# A nanobody against a Corynebacterium secreted protein

The target is a secreted protein from Corynebacterium, possibly a single domain of it.

Target sequence: MKKTIALCTSALFASATLVGCGSSSEWDGAWSGDVTPTESGQPHGAATLTIDGGDCSWELTEPTGETNDARCEQDDEEFKLADPLSGRDLEYKGQINGDTLTMTPDNDRAEKIGVMVLTRTTDEEN

Starting nanobody: EVQLVESGGGLVQAGGSLRLFCAASGFIYNNAESAWLRQAPGKRREWVATIDGDDSSGYADSVKDRFTISRDNAKNTVSLQMNSLKPEDTAIYFCARRGEVLINGYPVPSIYWGQGTQVTVSS

Predicted complex (target, then binder):
Amino acid sequence: MKKTIALCTSALFASATLVGCGSSSEWDGAWSGDVTPTESGQPHGAATLTIDGGDCSWELTEPTGETNDARCEQDDEEFKLADPLSGRDLEYKGQINGDTLTMTPDNDRAEKIGVMVLTRTTDEEN
Amino acid sequence: EVQLVESGGGLVQAGGSLRLFCAASGFIYNNAESAWLRQAPGKRREWVATIDGDDSSGYADSVKDRFTISRDNAKNTVSLQMNSLKPEDTAIYFCARRGEVLINGYPVPSIYWGQGTQVTVSS
């Protein structure tokens, strides 16, 4: 599965030891991208997701441009994003493929928001 | 054209009660999902309570059993009854409502916000 490589994934973590001993998660970082509503023909929104170890927060940008933020919880591929309006959990399953994180709805409330296709945000790659 | 206006905030002693009102105008539907959120100094805005279109409601754990959200469709208002207030309830309270706007002729859901009303609970 993944082995990230965390143990030898990046030079900064070369001392992090070997297999099964990474403290960083492949989920960590800032992600942003498109929110595709479940109903076809609807304008897309946008979302950002920030994961830093035990901290998770996210922002939803409506097609009108209105941005609302809330907390989230991340446990491996299982995400619970608080709906900024209702505070109820939007449950998602995340899947990373390269620099893309696809967030697929896993409950009815998340289905109403839609699928999120997020790209790892980099202001420059050094 | 669409507006949400909060009222009813103020200063109250701990243990007291306040009732907030959110008057809506310009919306097509009176029973849209509506919520109250609050922002304390130096903190993120946090969800407090929501009332759905079918009048089911939900509350944050920190206010459960003390706060009650309700709706009056005839007056197009949503209210938040706040009982047993504590100093940590001090915040600017915002009402919000999910509504639809037309973008290129298509209805698009969005969230509308009021300007907020200050609630201060003295110890």

All structures and binding outcomes here are computed, and none has been measured. Numbering is sequential along each chain, not by an antibody scheme. Residues belong to the binder unless labelled as the target's.

The starting design surrounds target L85 with E33, A35, R98 and I111, while W47 and T50 hydrogen-bond to the backbone of target S86. R44, D52 and R98 form salt bridges with target D69, R88 and D83, respectively. In CDR3, I103 rests against target P63 and T64, and V108 against target P43 and P63. W113 hydrogen-bonds to target E66 and N68.

## CDR3 and the surroundings of target L85

The first design is S56G/P107L/P109K/S110Q, at positions that only graze the target. When these changes are introduced, predicted binding is greatly improved, and all four carry forward. Q110 hydrogen-bonds to target T64 and lies against target E66, while the unchanged Y106 gains a hydrogen bond to the backbone of target G41. A better-seated CDR3 may be responsible, though no single change is isolated.

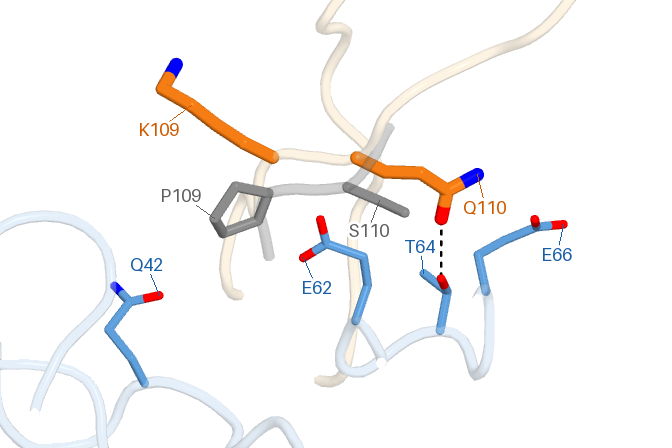
S110Q and P109K near target Q42, E62, T64 and E66, with old side chains gray, new ones orange and target residues blue. Each close-up shows one of several predicted models, with close polar atoms joined by dashes; only those that persist from model to model count as bonds in the text.

V108H/I111H replaces the side chains touching target P43 and target P84 and L85, respectively. With this pair, predicted affinity falls. H108 keeps its contact and H111 adds a hydrogen bond to target E62, but E33, A35 and R98 lose target L85. A polar ring probably fits poorly beside that leucine.

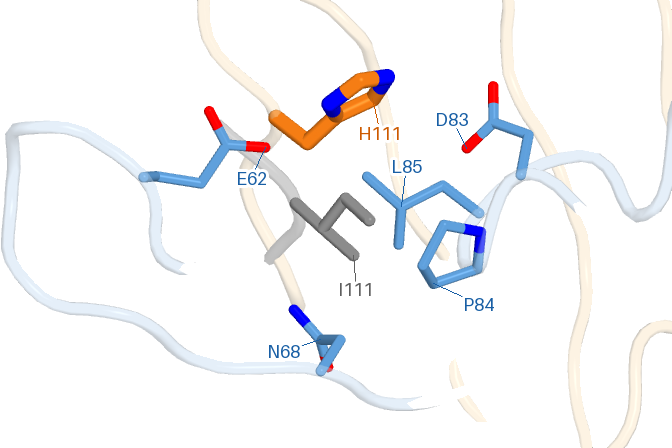
I111H near target E62, P84 and L85.

E33Y/S57E/R98F/Y106F alters two neighbors of target L85, the bridge to target D83 and the hydrogen bond to target G41. The prediction is that binding is sharply down. No reliable pose emerges, so crowding by the new aromatic rings is only a guess.

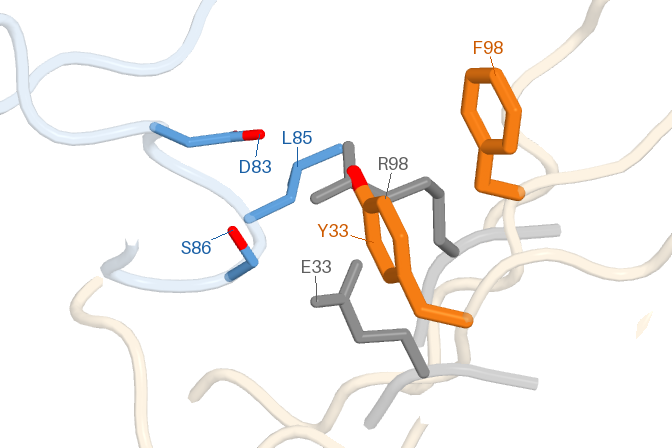
E33Y and R98F near target D83, L85 and S86.

In Y29G/A32P/G56S/I103L, only I103 starts with steady contacts, to target P43, P63 and T64. This design is predicted to be on par with the running best and is not kept. L103 holds all three contacts, suggesting that either aliphatic shape fits.

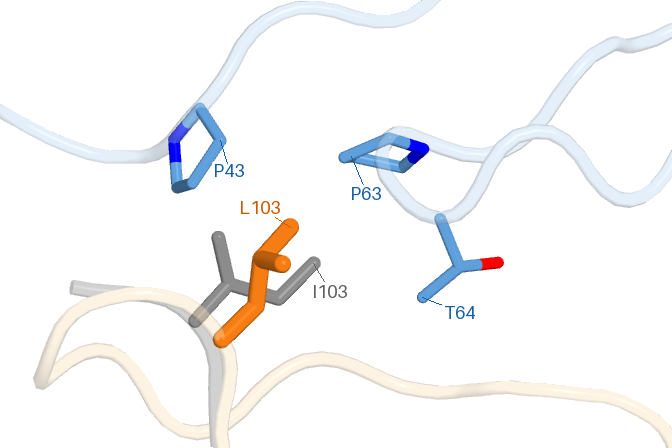
I103L against target P43, P63 and T64.

R98V/I103W/Y106N/Q110Y changes four CDR3 residues whose partners include target D83, P63, G41 and T64, in that order. Introducing them is expected to lower binding severely. The binder cannot be placed with confidence, so contacts cannot apportion the loss.

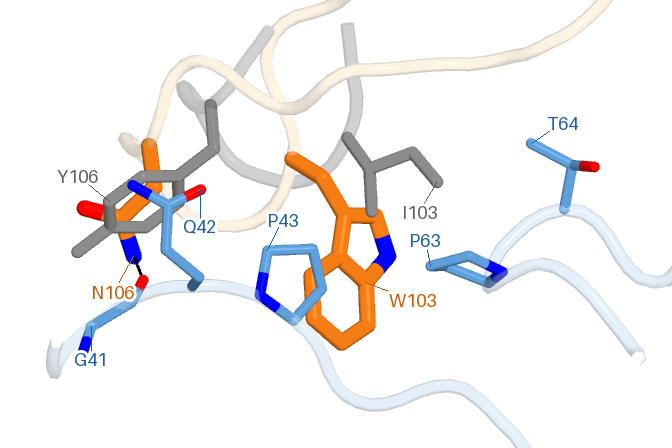
I103W and Y106N near target G41, Q42, P43, P63 and T64.

T50N/I111W replaces a threonine bonded to the backbone of target L85 and S86, and the isoleucine against target P84 and L85. Computationally, it binds less well than the running best. The pose shifts, and both hydrogen bonds go, along with the bridge to target D83. Tryptophan's bulk or asparagine's different geometry could be the cause.

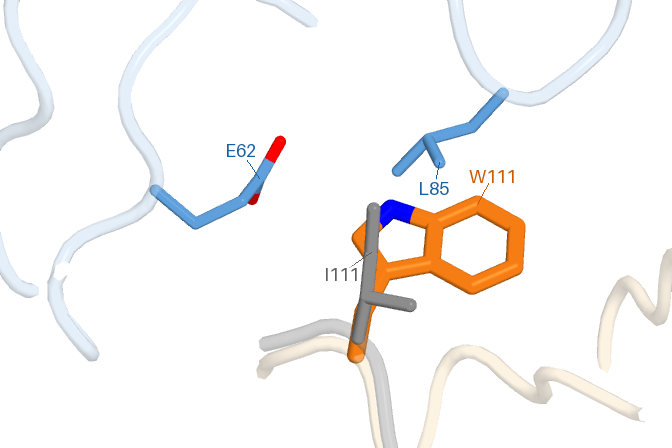
I111W near target E62 and L85, with the old binder laid onto the new pose.

## The target's G41–P43 loop, D83 and R88

G56S/Y106V changes a glycine without steady contacts and the tyrosine spanning target G41 to P43. When it is introduced, modelled binding is essentially unchanged, and the running best stands. V106 touches only target P43, so the tyrosine's hydrogen bond appears dispensable.

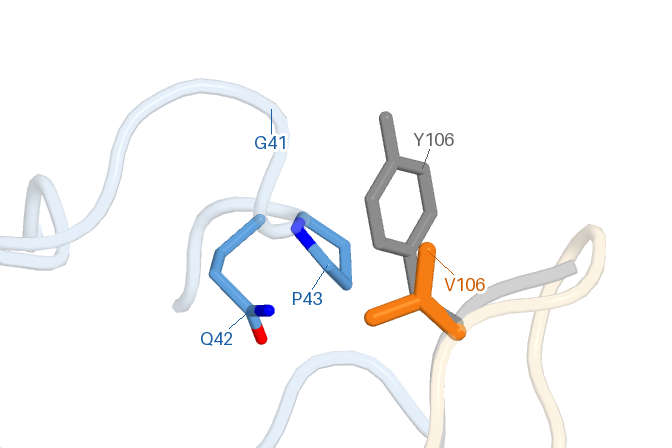
Y106V beside target G41, Q42 and P43.

R98S/I103F replaces the arginine paired with target D83 and the isoleucine on target P43, P63 and T64. With these changes, computed affinity falls. Both new side chains make only glancing contact, and Q110 loses target T64. Serine may be too short and phenylalanine too bulky.

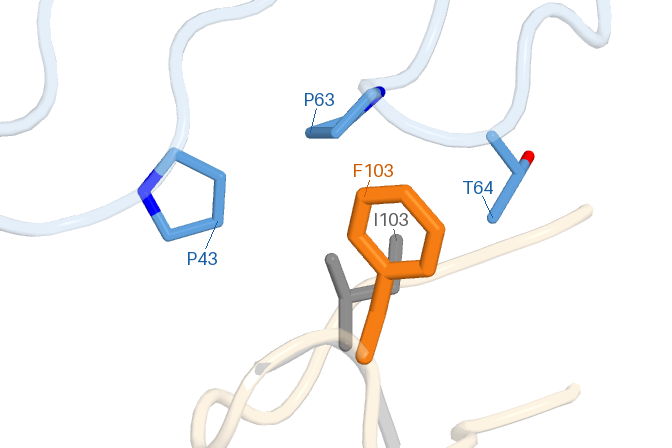
I103F near target P43, P63 and T64.

R98K/Y106Q also changes the partner of target D83, together with the tyrosine on target G41 to P43. Predicted binding comes out flat, and neither change is kept. K98 has no steady contact, but the pose shifts and R45 pairs with target E66, perhaps offsetting the lost bridge.

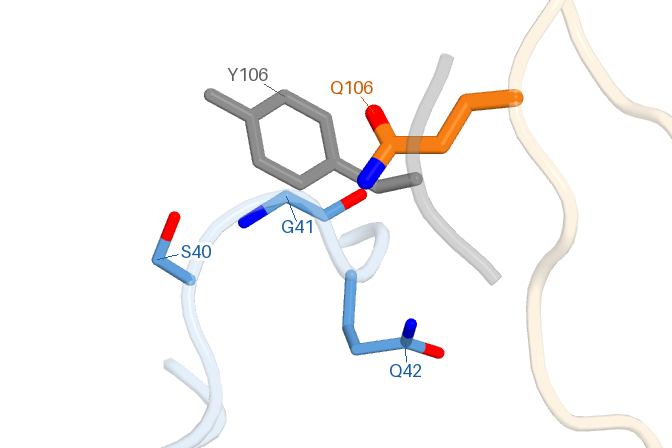
Y106Q near target S40, G41 and Q42, with the old binder laid onto the new pose.

G56S/S57L lies in CDR2, where G56 has no steady partner and S57 brushes target R88. The result is predicted to be a better binder and becomes the running best. Both new residues only skim target R88, so contacts do not explain the gain. G56S also appears in two neutral designs, which hints at L57 without isolating it.

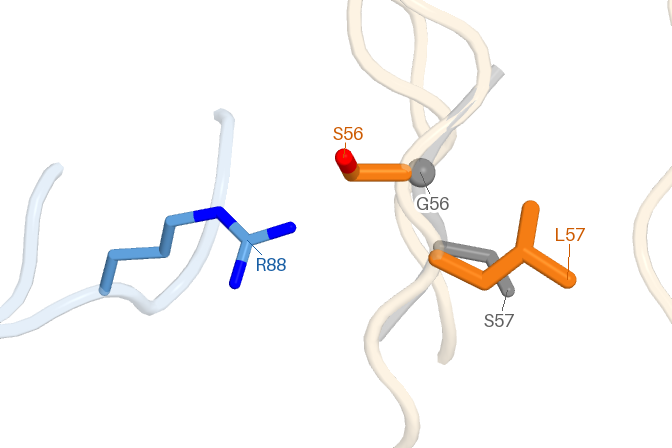
S57L and G56S beside target R88.

## The target's E62–E66 stretch

Y106W/Q110D replaces residues hydrogen-bonded to target G41 and T64. Introducing it is predicted to lower binding greatly. W106 loses steady contact, and I103 leaves target P63 and T64. D110 still bonds to target T64 but sits close to target E62, where charge repulsion plausibly contributes.

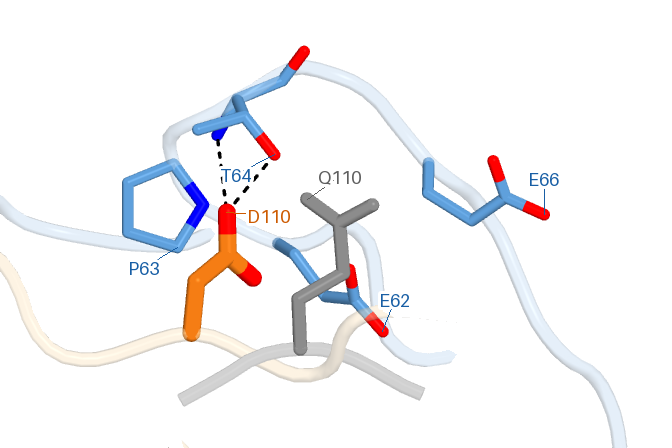
Q110D among target E62, P63, T64 and E66.

I103L/Q110T changes the isoleucine on target P63 and T64 and the glutamine on target T64 and E66. Computationally, it binds more favorably than the running best, and both changes carry forward. L103 keeps target P63, T110 hydrogen-bonds to target E62, and W113 gains a hydrogen bond to target E66. A neutral hydroxyl likely suits this acidic patch, although the two changes are not separated.

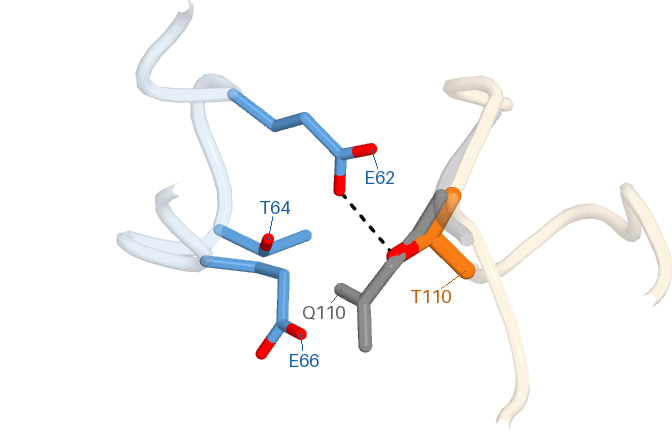
Q110T near target E62, T64 and E66.

## Target L85 and its flanks

In the new running best, the backbones of S56 and I111 hydrogen-bond to target R88 and E62, and I111 covers target P84 and L85. When S56N/I111L is introduced, predicted binding is much weakened. Both bonds disappear, as does contact with target P84, and R98 switches from target D83 to target E62. Shape may matter at 111 as well as hydrophobicity, though N56 could share the blame.

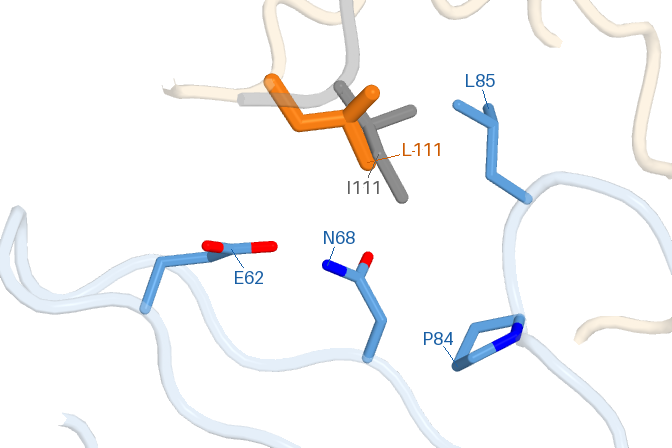
I111L near target E62, P84 and L85.

L57Y/R97N/L103V/K109Y changes the leucines meeting target R88 and P63, plus two basic residues with marginal contacts. With this set, expected affinity falls steeply. Y109 reaches target Q42 and K112, but Y57 loses the backbone bond, V103 disengages, and E33 approaches the like-charged target D83. The losses apparently outweigh the gains.

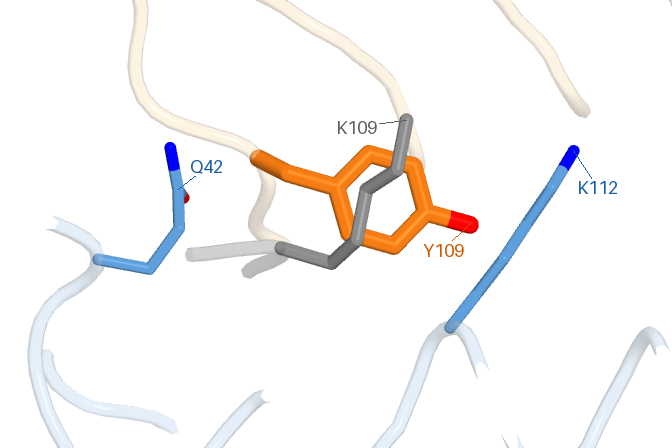
K109Y near target Q42 and K112, with the old binder laid onto the new pose.

E33W/G58D replaces a glutamate against target L85 and a glycine grazing target R88. The computed verdict is that binding is far down. There is no dependable pose to inspect, but tryptophan may overfill the space beside the leucine.

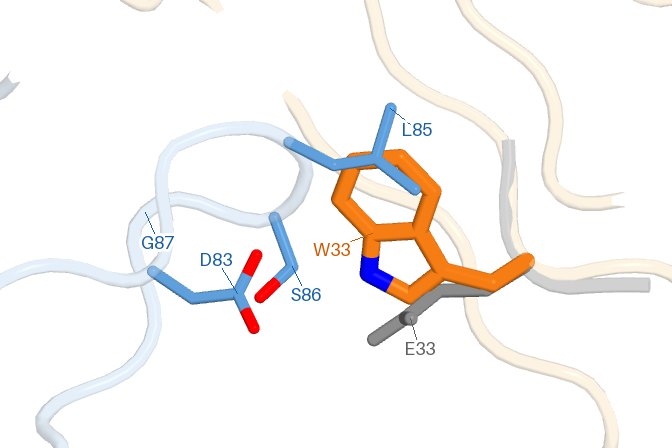
E33W near target D83, L85, S86 and G87, with the variant laid onto the earlier design's pose.

L107E/I111N changes a leucine that brushes target Q42 and the isoleucine covering target P84 and L85. This is predicted to be a much poorer binder than the running best. The new residues hydrogen-bond to target Q42 and E62, yet the binder loses packing at target P84, P63 and G41. Polar contacts seem a poor substitute for isoleucine's fit.

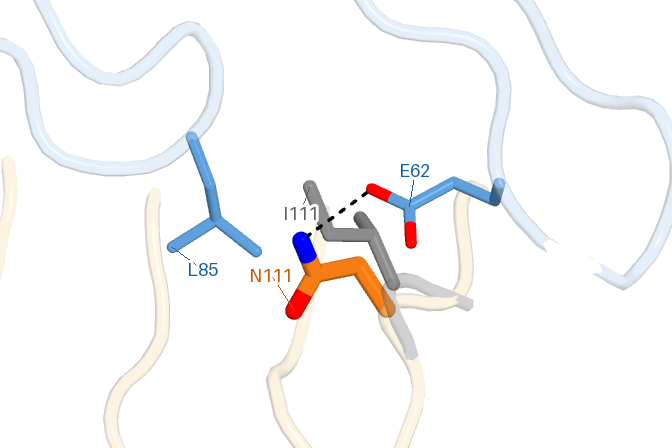
I111N near target E62 and L85, with the old binder laid onto the new pose.

E33R/I111K makes two neighbors of target L85 basic. Introducing it is expected to lower binding drastically. Modelling gives no trustworthy pose, but two long, positive side chains would plausibly be costly to bury around a leucine.

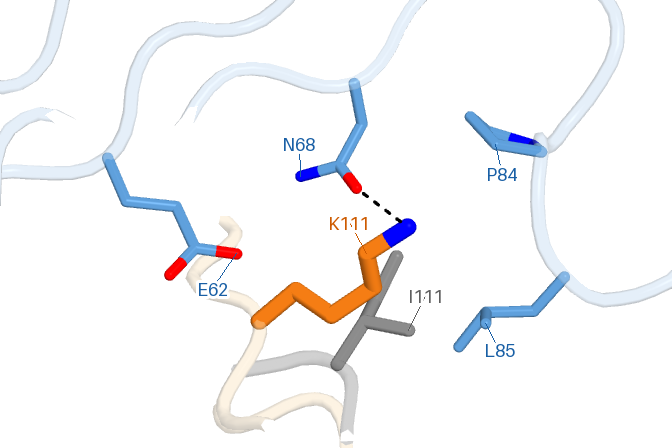
I111K near target E62, P84 and L85.

## What this target wants

The best design is the start plus S57L/I103L/P107L/P109K/S110T. It has a confidently modelled interface and is predicted to bind far better than the start.

Final sequence: EVQLVESGGGLVQAGGSLRLFCAASGFIYNNAESAWLRQAPGKRREWVATIDGDDSLGYADSVKDRFTISRDNAKNTVSLQMNSLKPEDTAIYFCARRGEVLLNGYLVKTIYWGQGTQVTVSS

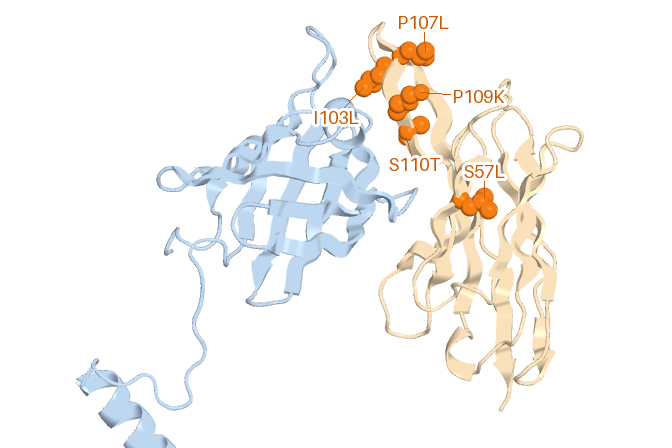
The final complex, with the target pale blue, the binder pale orange and side chains that differ from the start as orange spheres.

The predictions favor a close fit around target L85, made by E33, A35, R98 and I111. Every design replacing E33 or I111 fares worse, though always alongside other changes. At 98, only the design with lysine holds level, suggesting a preference for a long, basic side chain. Around this core, the best design keeps W47 and T50 on target S86, R44 on target D69 and W113 on target E66, while D52 and the backbones of S56 and L57 hold target R88.

In CDR3, the predictions favor leucine or isoleucine at 103 against target P63, and a neutral hydrogen-bonding residue at 110, threonine in the best design. Position 106 is more forgiving, accepting valine or glutamine as well as tyrosine. They argue against aromatic bulk at 33, 98, 103 or 111, polar or charged side chains at 111, and an acid at 110 beside target E62.